# Mutating a minibinder against pyruvate formate-lyase 1-activating enzyme

The target is bacterial pyruvate formate-lyase 1-activating enzyme.

Target sequence: MDEAKCLEISIYGYQPSSFCDYPHKSASVFFTAGCNMNCSYCHNVNIMNSGRVLTYEEVYSCIRHAVTNKLSDAIVVSGGEPTLQGDKLKHFLRFIKEACNKSVKLDTNGTNYGLLKEILEEKLVDFVAMDVKGRFDDYEKFCYNSNPDHLYKTVDLILKSGVKHEFRCTVGHEFDKKDFHFINSYFPDIKLQQYRSAS

Starting binder sequence: DDDDDDDDLEELIQNLKQFVQQEQEEYEQEIASIIKKKLKKLADDDDDDVKEELAEELKETAKEQMRKMRKFFKRILKILEELL

Backbone model:
């Protein structure tokens, strides 16, 4: 396995232990750089503002810690939007899956249907959490350059893939009455987004 | 009928407030359960100095995460009240 390729992913933060990021398990959390969301909804802003992108050596150190951490049974990849990393995300996930037996979860806003399809086909994750901010036909108020068709395809992909998953909602000021009706109608089992270090 | 839309929204928001409170309780119970399991596993470790260090780290991490989680749910409930 080429260790150098897994270090090319842009990481701006690492949380050694979390009890809120993987259902029923403690987890080590990586926060990838870059996001295509409207800034008013970023609940990870303190982490993104408090640090620089990690060096290759720092990323390697965090990976070694995550695989050997006795306080953590899982690894979560989150941040801004991890799928903006493209193939670098796949290399990172593949290395993690090969380096340990811990469960792996990917957090995503669901806008990159194609990459998520590849990740699920290669079985690079054990759990997917998808953020749903509101109705898909007016999604540009939450997410730059969103495509409603891709969002629906991503939901369908997750549901049909058999991967463990959850859909999550963060309620913000852009959230209106039609968003409530959409969420309640199409995502009856939706989870509120877990607390992240905002300050 | 415009009055029907307002009544439906009020009902949805009240139901969502109940859901938020229930979610908070479930998250608190889940965190407590994970911590309890980890503390049990640490008690079986032979190295007493490692046990104490890891147990203290676990307790401090849990305390911080519980505080942040309560702030998050309070913020969500406030946003829901503003929609009414």
């Amino acid at each position: 396995m080429d260790e150098a390729k897994c270090l090319e992913i842009s990481i701006y933060g690492y949380q050694p232990s979390s009890f809120c990021d993987y259902p029923h398990k403690s987890a080590s959390v990586f926060f990838t750089a870059g996001c295509n969301m409207n800034c008013s909804y970023c609940h990870n802003v303190n982490i993104m503002n408090s640090g620089r992108v990690l060096t290759y050596e720092e990323v390697y150190s965090c990976i070694r810690h995550a695989v050997t951490n006795k306080l953590s049974d899982a690894i979560v990849v989150s941040g801004g939007e991890p799928t903006l990393q493209g193939d670098k995300l796949k290399h990172f996930l593949r290395f993690i899956k090969e380096a340990c037996n811990k469960s792996v979860k990917l957090d995503t806003n669901g806008t990159n249907y194609g990459l998520l399809k590849e990740i699920l086909e290669e079985k690079l994750v054990d759990f997917v959490a998808m953020d749903v901010k509101g109705r898909f036909d007016d999604y540009e108020k939450f997410c730059y350059n969103s495509n409603p068709d891709h969002l629906y395809k991503t939901v369908d992909l997750i549901l049909k893939s058999g991967v463990k998953h959850e859909f999550r909602c963060t309620v913000g000021h852009e959230f209106d009455k039609k968003d409530f009706h959409f969420i309640n109608s199409y995502f009856p089992d939706i989870k509120l987004q877990q607390y992240r270090s905002a300050s | 009928d415009d009055d029907d839309d307002d009544d439906d929204l009020e009902e949805l928001i009240q139901n969502l407030k109940q859901f938020v409170q229930q979610e908070q309780e479930e998250y608190e119970q889940e965190i407590a359960s994970i911590i309890k399991k980890k503390l049990k596993k640490l008690a079986d470790d032979d190295d007493d100095d490692v046990k104490e260090e890891l147990a203290e780290e676990l307790k401090e991490t849990a305390k911080e995460q519980m505080r942040k989680m309560r702030k998050f749910f309070k913020r969500i409930l406030k946003i829901l009240e503003e929609l009414l």

All structures and binding effects here are model predictions, and experiments might show something different.

## Around target H173 and D73

The first mutant carries E82->D in the binder's second helix, where E82 only grazes target H173. Its complex is likely no tighter or looser than that of the parent, the best design so far. The shorter D82 makes no lasting contact with the target, and binder L12 picks up packing against target F180. The brush with H173 seems to contribute little, and E82 stays.

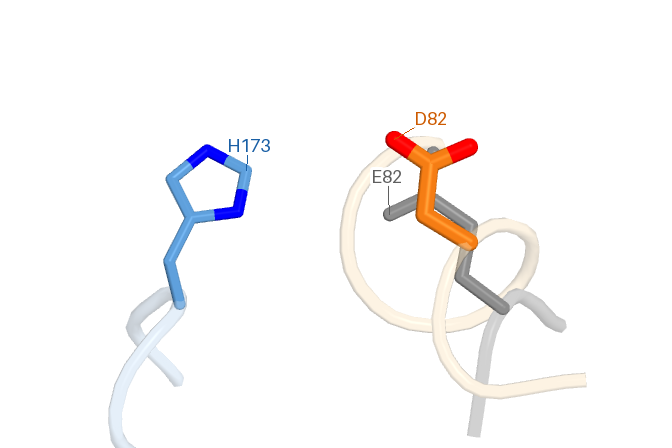
E82->D near target H173, with the old side chain in gray, the new one in orange and target residues in blue. Here and below, any dashes link polar atoms that lie close in one sampled model; some don't hold up in repeat predictions, and the text doesn't count them.

K41->E reverses a charge in the first helix, at a position with no persistent target contact. The predicted effect is a tighter hold, and this mutant becomes the parent. E41 lies near target D73, a pairing of like charges that would normally be unfavorable. Binder L12 gains packing on target F180, but it also does so in the neutral E82->D mutant, so the contacts do not explain the improvement.

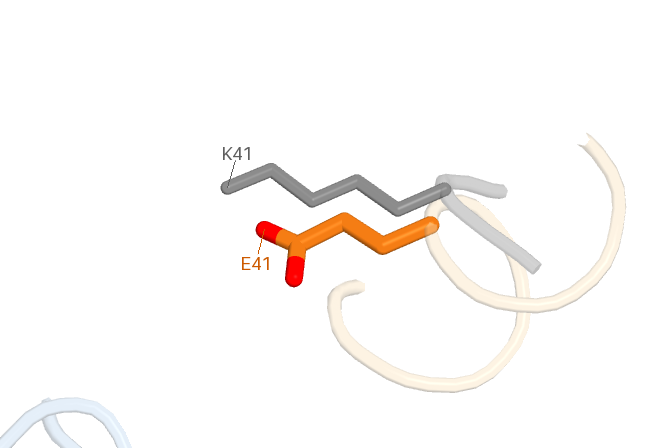
The site of K41->E, with no target residue close enough to be drawn.

## The target's 70–73 and 17–20 loops

Binder K38 hydrogen-bonds to the backbone of target K70, packs against L71 and forms a salt bridge with D73. Applied to the parent, K38->N is predicted to disfavor binding. The mutant cannot be placed reliably on the target, so its contacts are unknown. Asparagine is shorter and uncharged, and probably cannot cover the same set of partners.

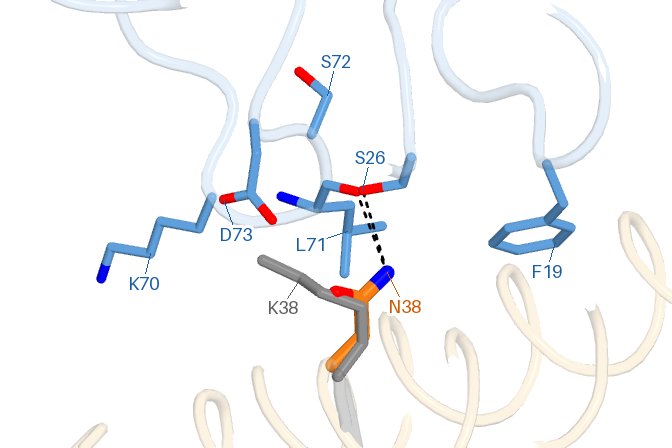
K38->N beside target F19, S26, K70, L71, S72 and D73.

K38->F puts an aromatic ring in place of the same lysine, next to target K70, L71 and D73. Versus the parent, it is expected to bind far worse, and its docking is uncertain. A ring could in principle pack against L71, but it offers neither a hydrogen bond nor a positive charge, and its rigid bulk may fit poorly.

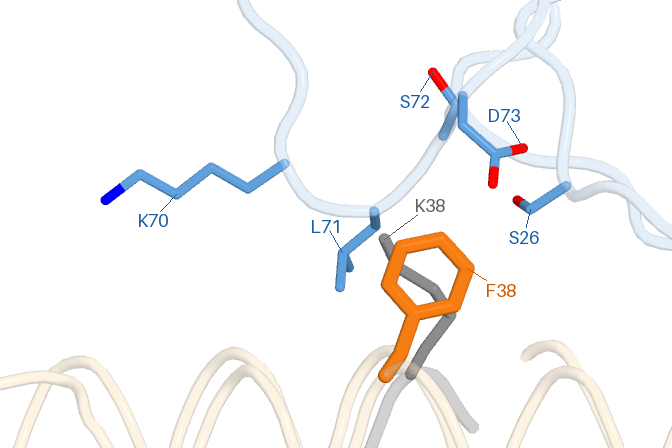
K38->F beside target S26, K70, L71, S72 and D73.

Q65->M moves to the second helix, where Q65 starts out hydrogen-bonded to the backbone of target S17 and F19 and packed against S18 and F19. The resulting complex is likely looser than the parent's, and no dependable binding geometry emerges. Methionine has a similar reach but lacks the amide, which suggests that this loop needs a polar partner for its backbone.

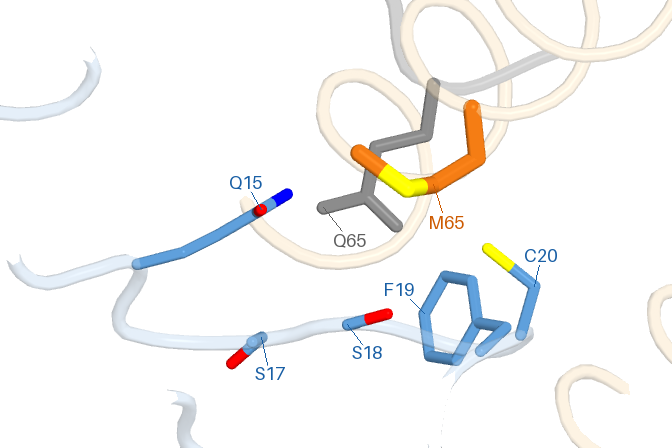
Q65->M beside target Q15, S17, S18, F19 and C20.

Back at the lysine that engages target K70, L71 and D73, the next mutation is K38->V. The predicted hold is looser, and the binder's position is left in doubt. Valine is short, nonpolar and branched close to the backbone, so it probably forfeits the polar contacts while suiting the helix less well.

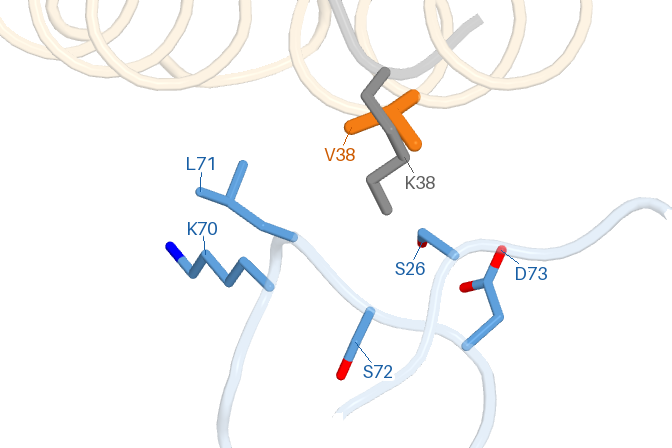
K38->V beside target S26, K70, L71, S72 and D73.

K38->R exchanges the salt-bridge partner of target D73 for another long, positive side chain. This mutation is predicted to disfavor binding, again without a trustworthy placement. Charge alone therefore seems insufficient. Lysine's slim chain and compact tip may fit among target K70, L71 and D73 in a way that arginine's broad, flat end does not. The parent keeps K38.

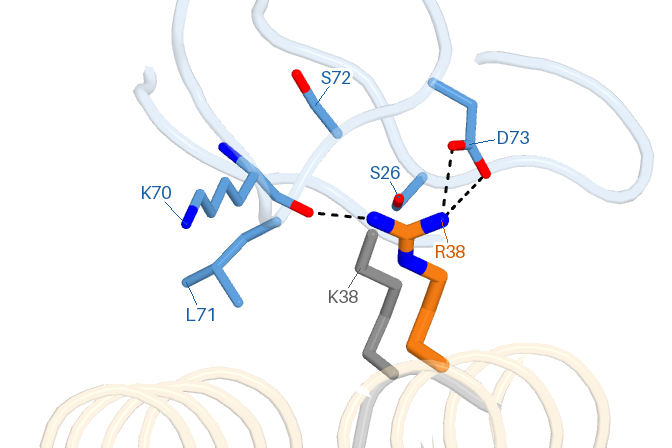
K38->R beside target S26, K70, L71, S72 and D73.

## The binder's C-terminus

L83->A trims a leucine that, in the parent, makes only glancing contact with target F175. The mutant is expected to bind about equally well. A83 has no sustained target contact, so the larger side chain apparently adds little here. With no gain, the parent retains L83.

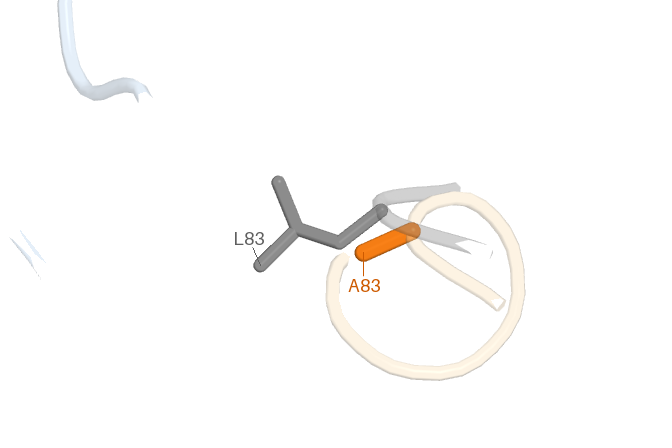
L83->A, with the old binder laid onto the new pose and no target residue close enough to be drawn.

## Around target F19, H24 and L71

One mutant combines I34->Y and K38->D. Binder I34 packs against target F19, H24, K25 and S26, while K38 engages K70, L71 and D73. The complex is likely far looser than with the parent, and its arrangement is unresolved. Aspartate would face target D73 with a like charge, and tyrosine may crowd the space at 34. Every other replacement of K38 is also unfavorable, so this result cannot tell us whether tyrosine itself is harmful.

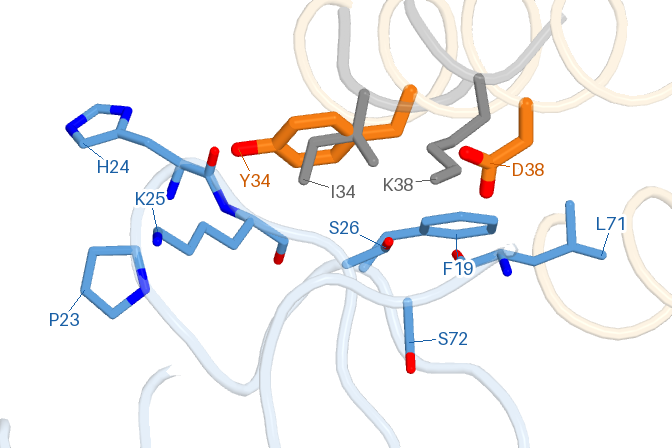
I34->Y and K38->D beside target F19, P23, H24, K25, S26, L71 and S72.

I34->T puts a smaller, more polar residue against that same patch of target F19, H24, K25 and S26. The predicted hold is neither tighter nor looser. T34 keeps the packing on F19, K25 and S26 but no longer reaches H24. Meanwhile, binder I35 gains packing on target F19 and binder Q65 loses it. Threonine shares isoleucine's branched shape, which may preserve enough of the fit. I34 stays.

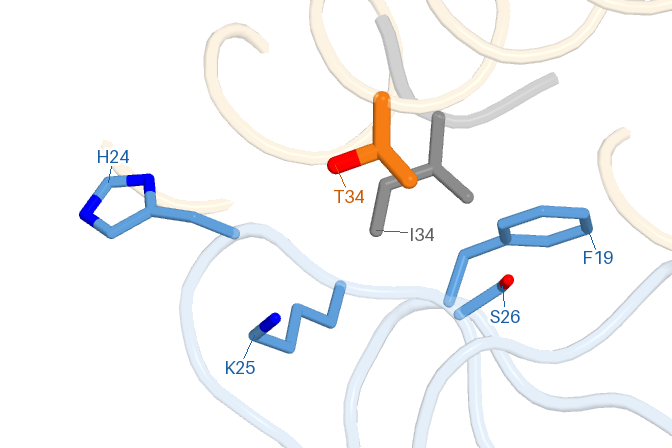
I34->T beside target F19, H24, K25 and S26.

In the second helix, binder L54 rests against target L71. Applied to the parent, L54->I is predicted to disfavor binding, and the mutant has no convincing docked position. The two residues are equally large and similarly hydrophobic, so shape is the likely issue. Branching nearer the backbone may spoil the contact with L71 or the packing between the binder's helices.

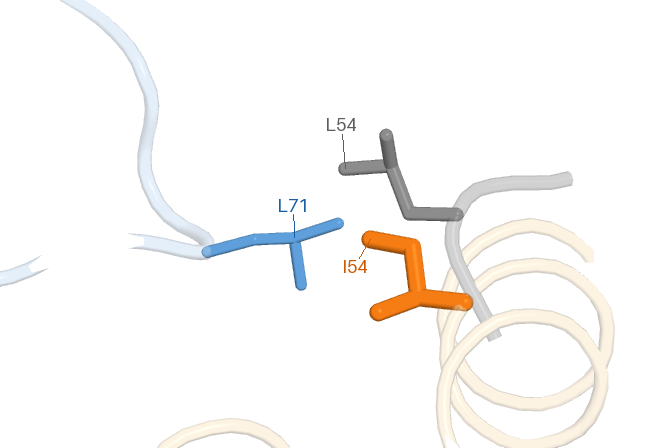
L54->I beside target L71.

N15->D and Q65->L come together. Binder N15 has no regular contact with the target, whereas Q65 hydrogen-bonds to the loop around target S17, S18 and F19. Versus the parent, the pair is expected to bind far worse, with no reliable model of the contacts. Leucine, like methionine, cannot replace the amide's hydrogen bonds. That is a plausible cause, although a contribution from D15 cannot be excluded.

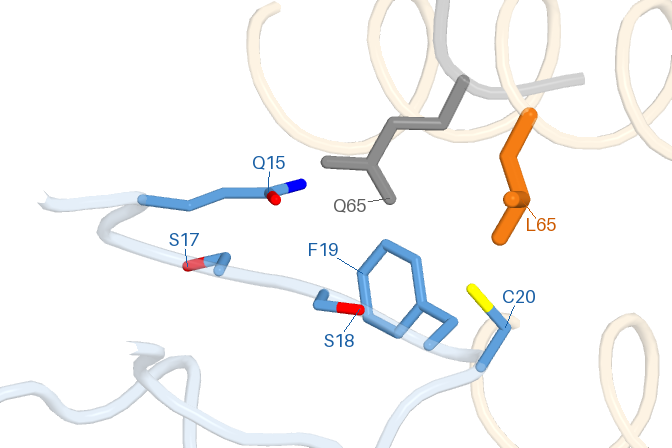
The Q65->L mutation of this pair, beside target Q15, S17, S18, F19 and C20.

E57->Q removes the charge from a binder residue that leans on target L71. The complex is likely no different in strength from the parent's. Q57 packs against L71 just as glutamate does, suggesting that this contact uses the body of the side chain and is indifferent to its charge. The mutation is not carried forward.

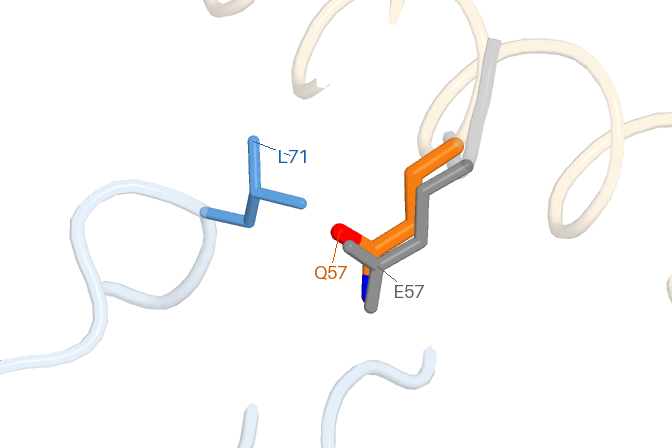
E57->Q beside target L71.

E30->P alters a first-helix residue that packs against target H24 and hydrogen-bonds to its backbone. The predicted hold is far looser, and the binder's placement becomes uncertain. Proline cannot supply that hydrogen bond and also tends to break a helix. Either could be responsible, so this mutant does not measure the value of the H24 contact alone.

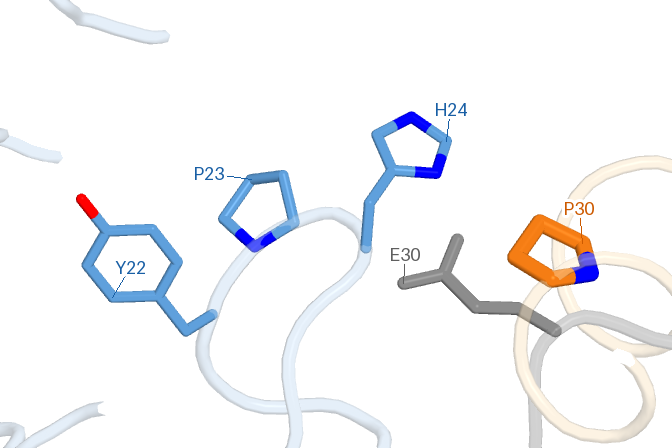
E30->P beside target Y22, P23 and H24.

## Target residues 190–192, D73 and F180

E23->Q is paired with K37->R. In the parent, binder E23 forms a salt bridge with target K191, and binder K37 just brushes target D73. Together the mutations are predicted to favor binding, and both pass into the new parent.

Q23 gives up the salt bridge but hydrogen-bonds to the backbone of target I190 and L192, while packing against K191 and L192. An amide can both donate and accept hydrogen bonds, which suits an exposed stretch of backbone. R37 forms a salt bridge with target D73 and hydrogen-bonds to the backbone of H24, probably helped by its long reach and broad tip. Neither mutation is tested alone, so the gain belongs to the pair.

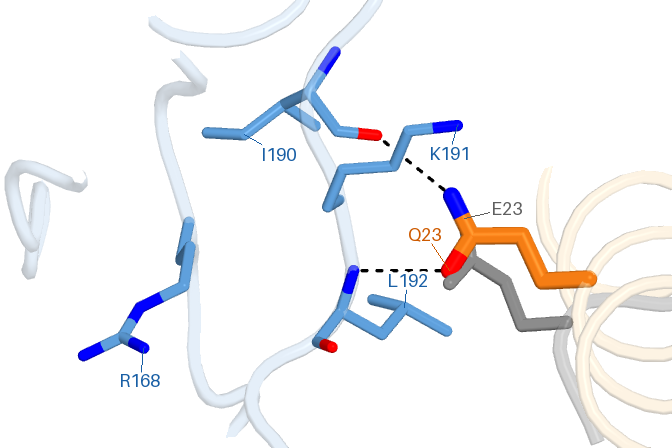
The E23->Q mutation of this pair, beside target R168, I190, K191 and L192.

L16->F enlarges a first-helix residue that packs against target F180. Versus the parent, the mutant is expected to bind better, and it becomes the parent in turn. F16 keeps the F180 contact and also reaches target I190. Binder L9 gains packing on target F180 and H181, and binder I13 on F180. In the second helix, L54, E57 and T61 lose contacts with target K70, L71 and S17, respectively. The ring probably fills the hydrophobic patch well enough to outweigh those losses.

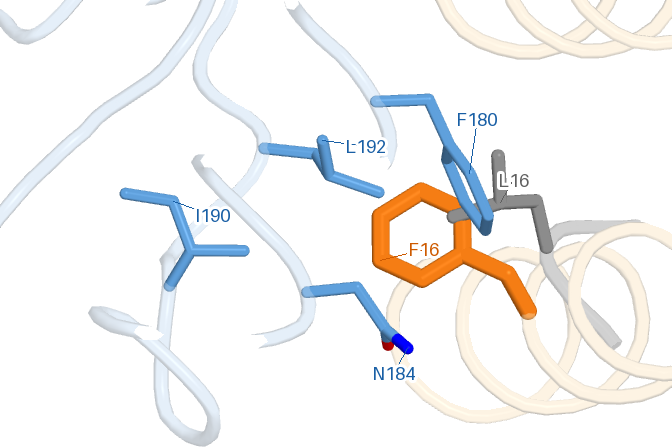
L16->F beside target F180, N184, I190 and L192.

## The second helix against target F19

T61->N replaces a binder threonine that packs against target F19. The complex is likely looser than with the parent. N61 still touches F19 and adds a hydrogen bond to the backbone of target S17, but its neighbors shift. Binder Q65 gains an S17 backbone hydrogen bond and packing on target F19, while losing its hydrogen bond to S18 and its packing on C20. Binder K38 also loses packing on target S26. The new bonds apparently fail to repay this rearrangement, and T61 stays.

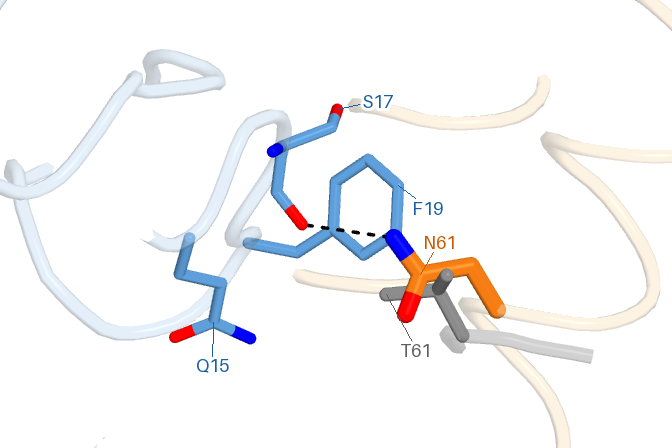
T61->N beside target Q15, S17 and F19.

## What the target wants from a binder

The best design overall carries L16->F, E23->Q, K37->R and K41->E. It is predicted to bind far better than the starting binder, and its modelled interface is confident.

Final binder sequence: DDDDDDDDLEELIQNFKQFVQQQQEEYEQEIASIIKRKLKELADDDDDDVKEELAEELKETAKEQMRKMRKFFKRILKILEELL

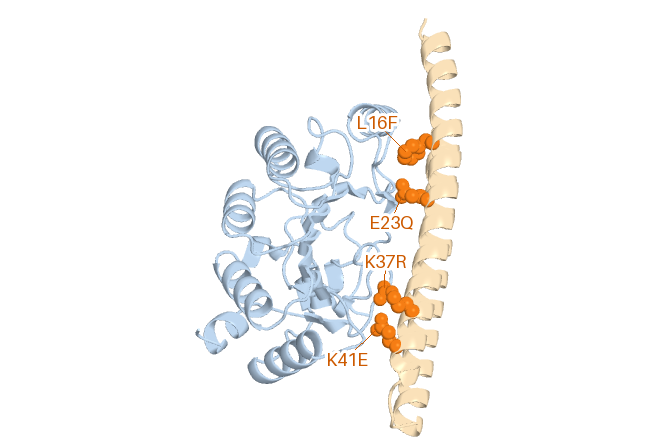
The whole final complex, with the target in pale blue, the binder in pale orange and side chains that differ from the start as orange spheres.

The predictions favor hydrophobic cover over two parts of the target. Binder L9, L12, I13 and F16 gather on target F180, with phenylalanine preferred to leucine at 16, while V20, F72, F73 and I76 pack against target L192. Further along, binder I31, I34, I35, L58, T61 and A62 surround target F19, and L54 and L58 meet target L71. Many of these positions are not mutated here, so their roles rest on the modelled structure alone.

Among polar contacts, the predictions favor lysine at binder position 38, facing target D73, and glutamine at 65, against the 17–20 loop. They also favor Q23 and R37 together, the former bonding to the backbone of target I190 and L192 and the latter linking H24 and D73. Binder Y27 and E30 add hydrogen bonds to the backbone of target L192 and H24, respectively. Glutamate is preferred to lysine at 41, for reasons that remain unclear.

Binder positions 34, 57, 82 and 83 tolerate threonine, glutamine, aspartate and alanine, respectively, without a predicted gain. The changes to avoid are replacing K38, even with arginine, and introducing a nonpolar side chain at 65, proline at 30, isoleucine at 54 or asparagine at 61.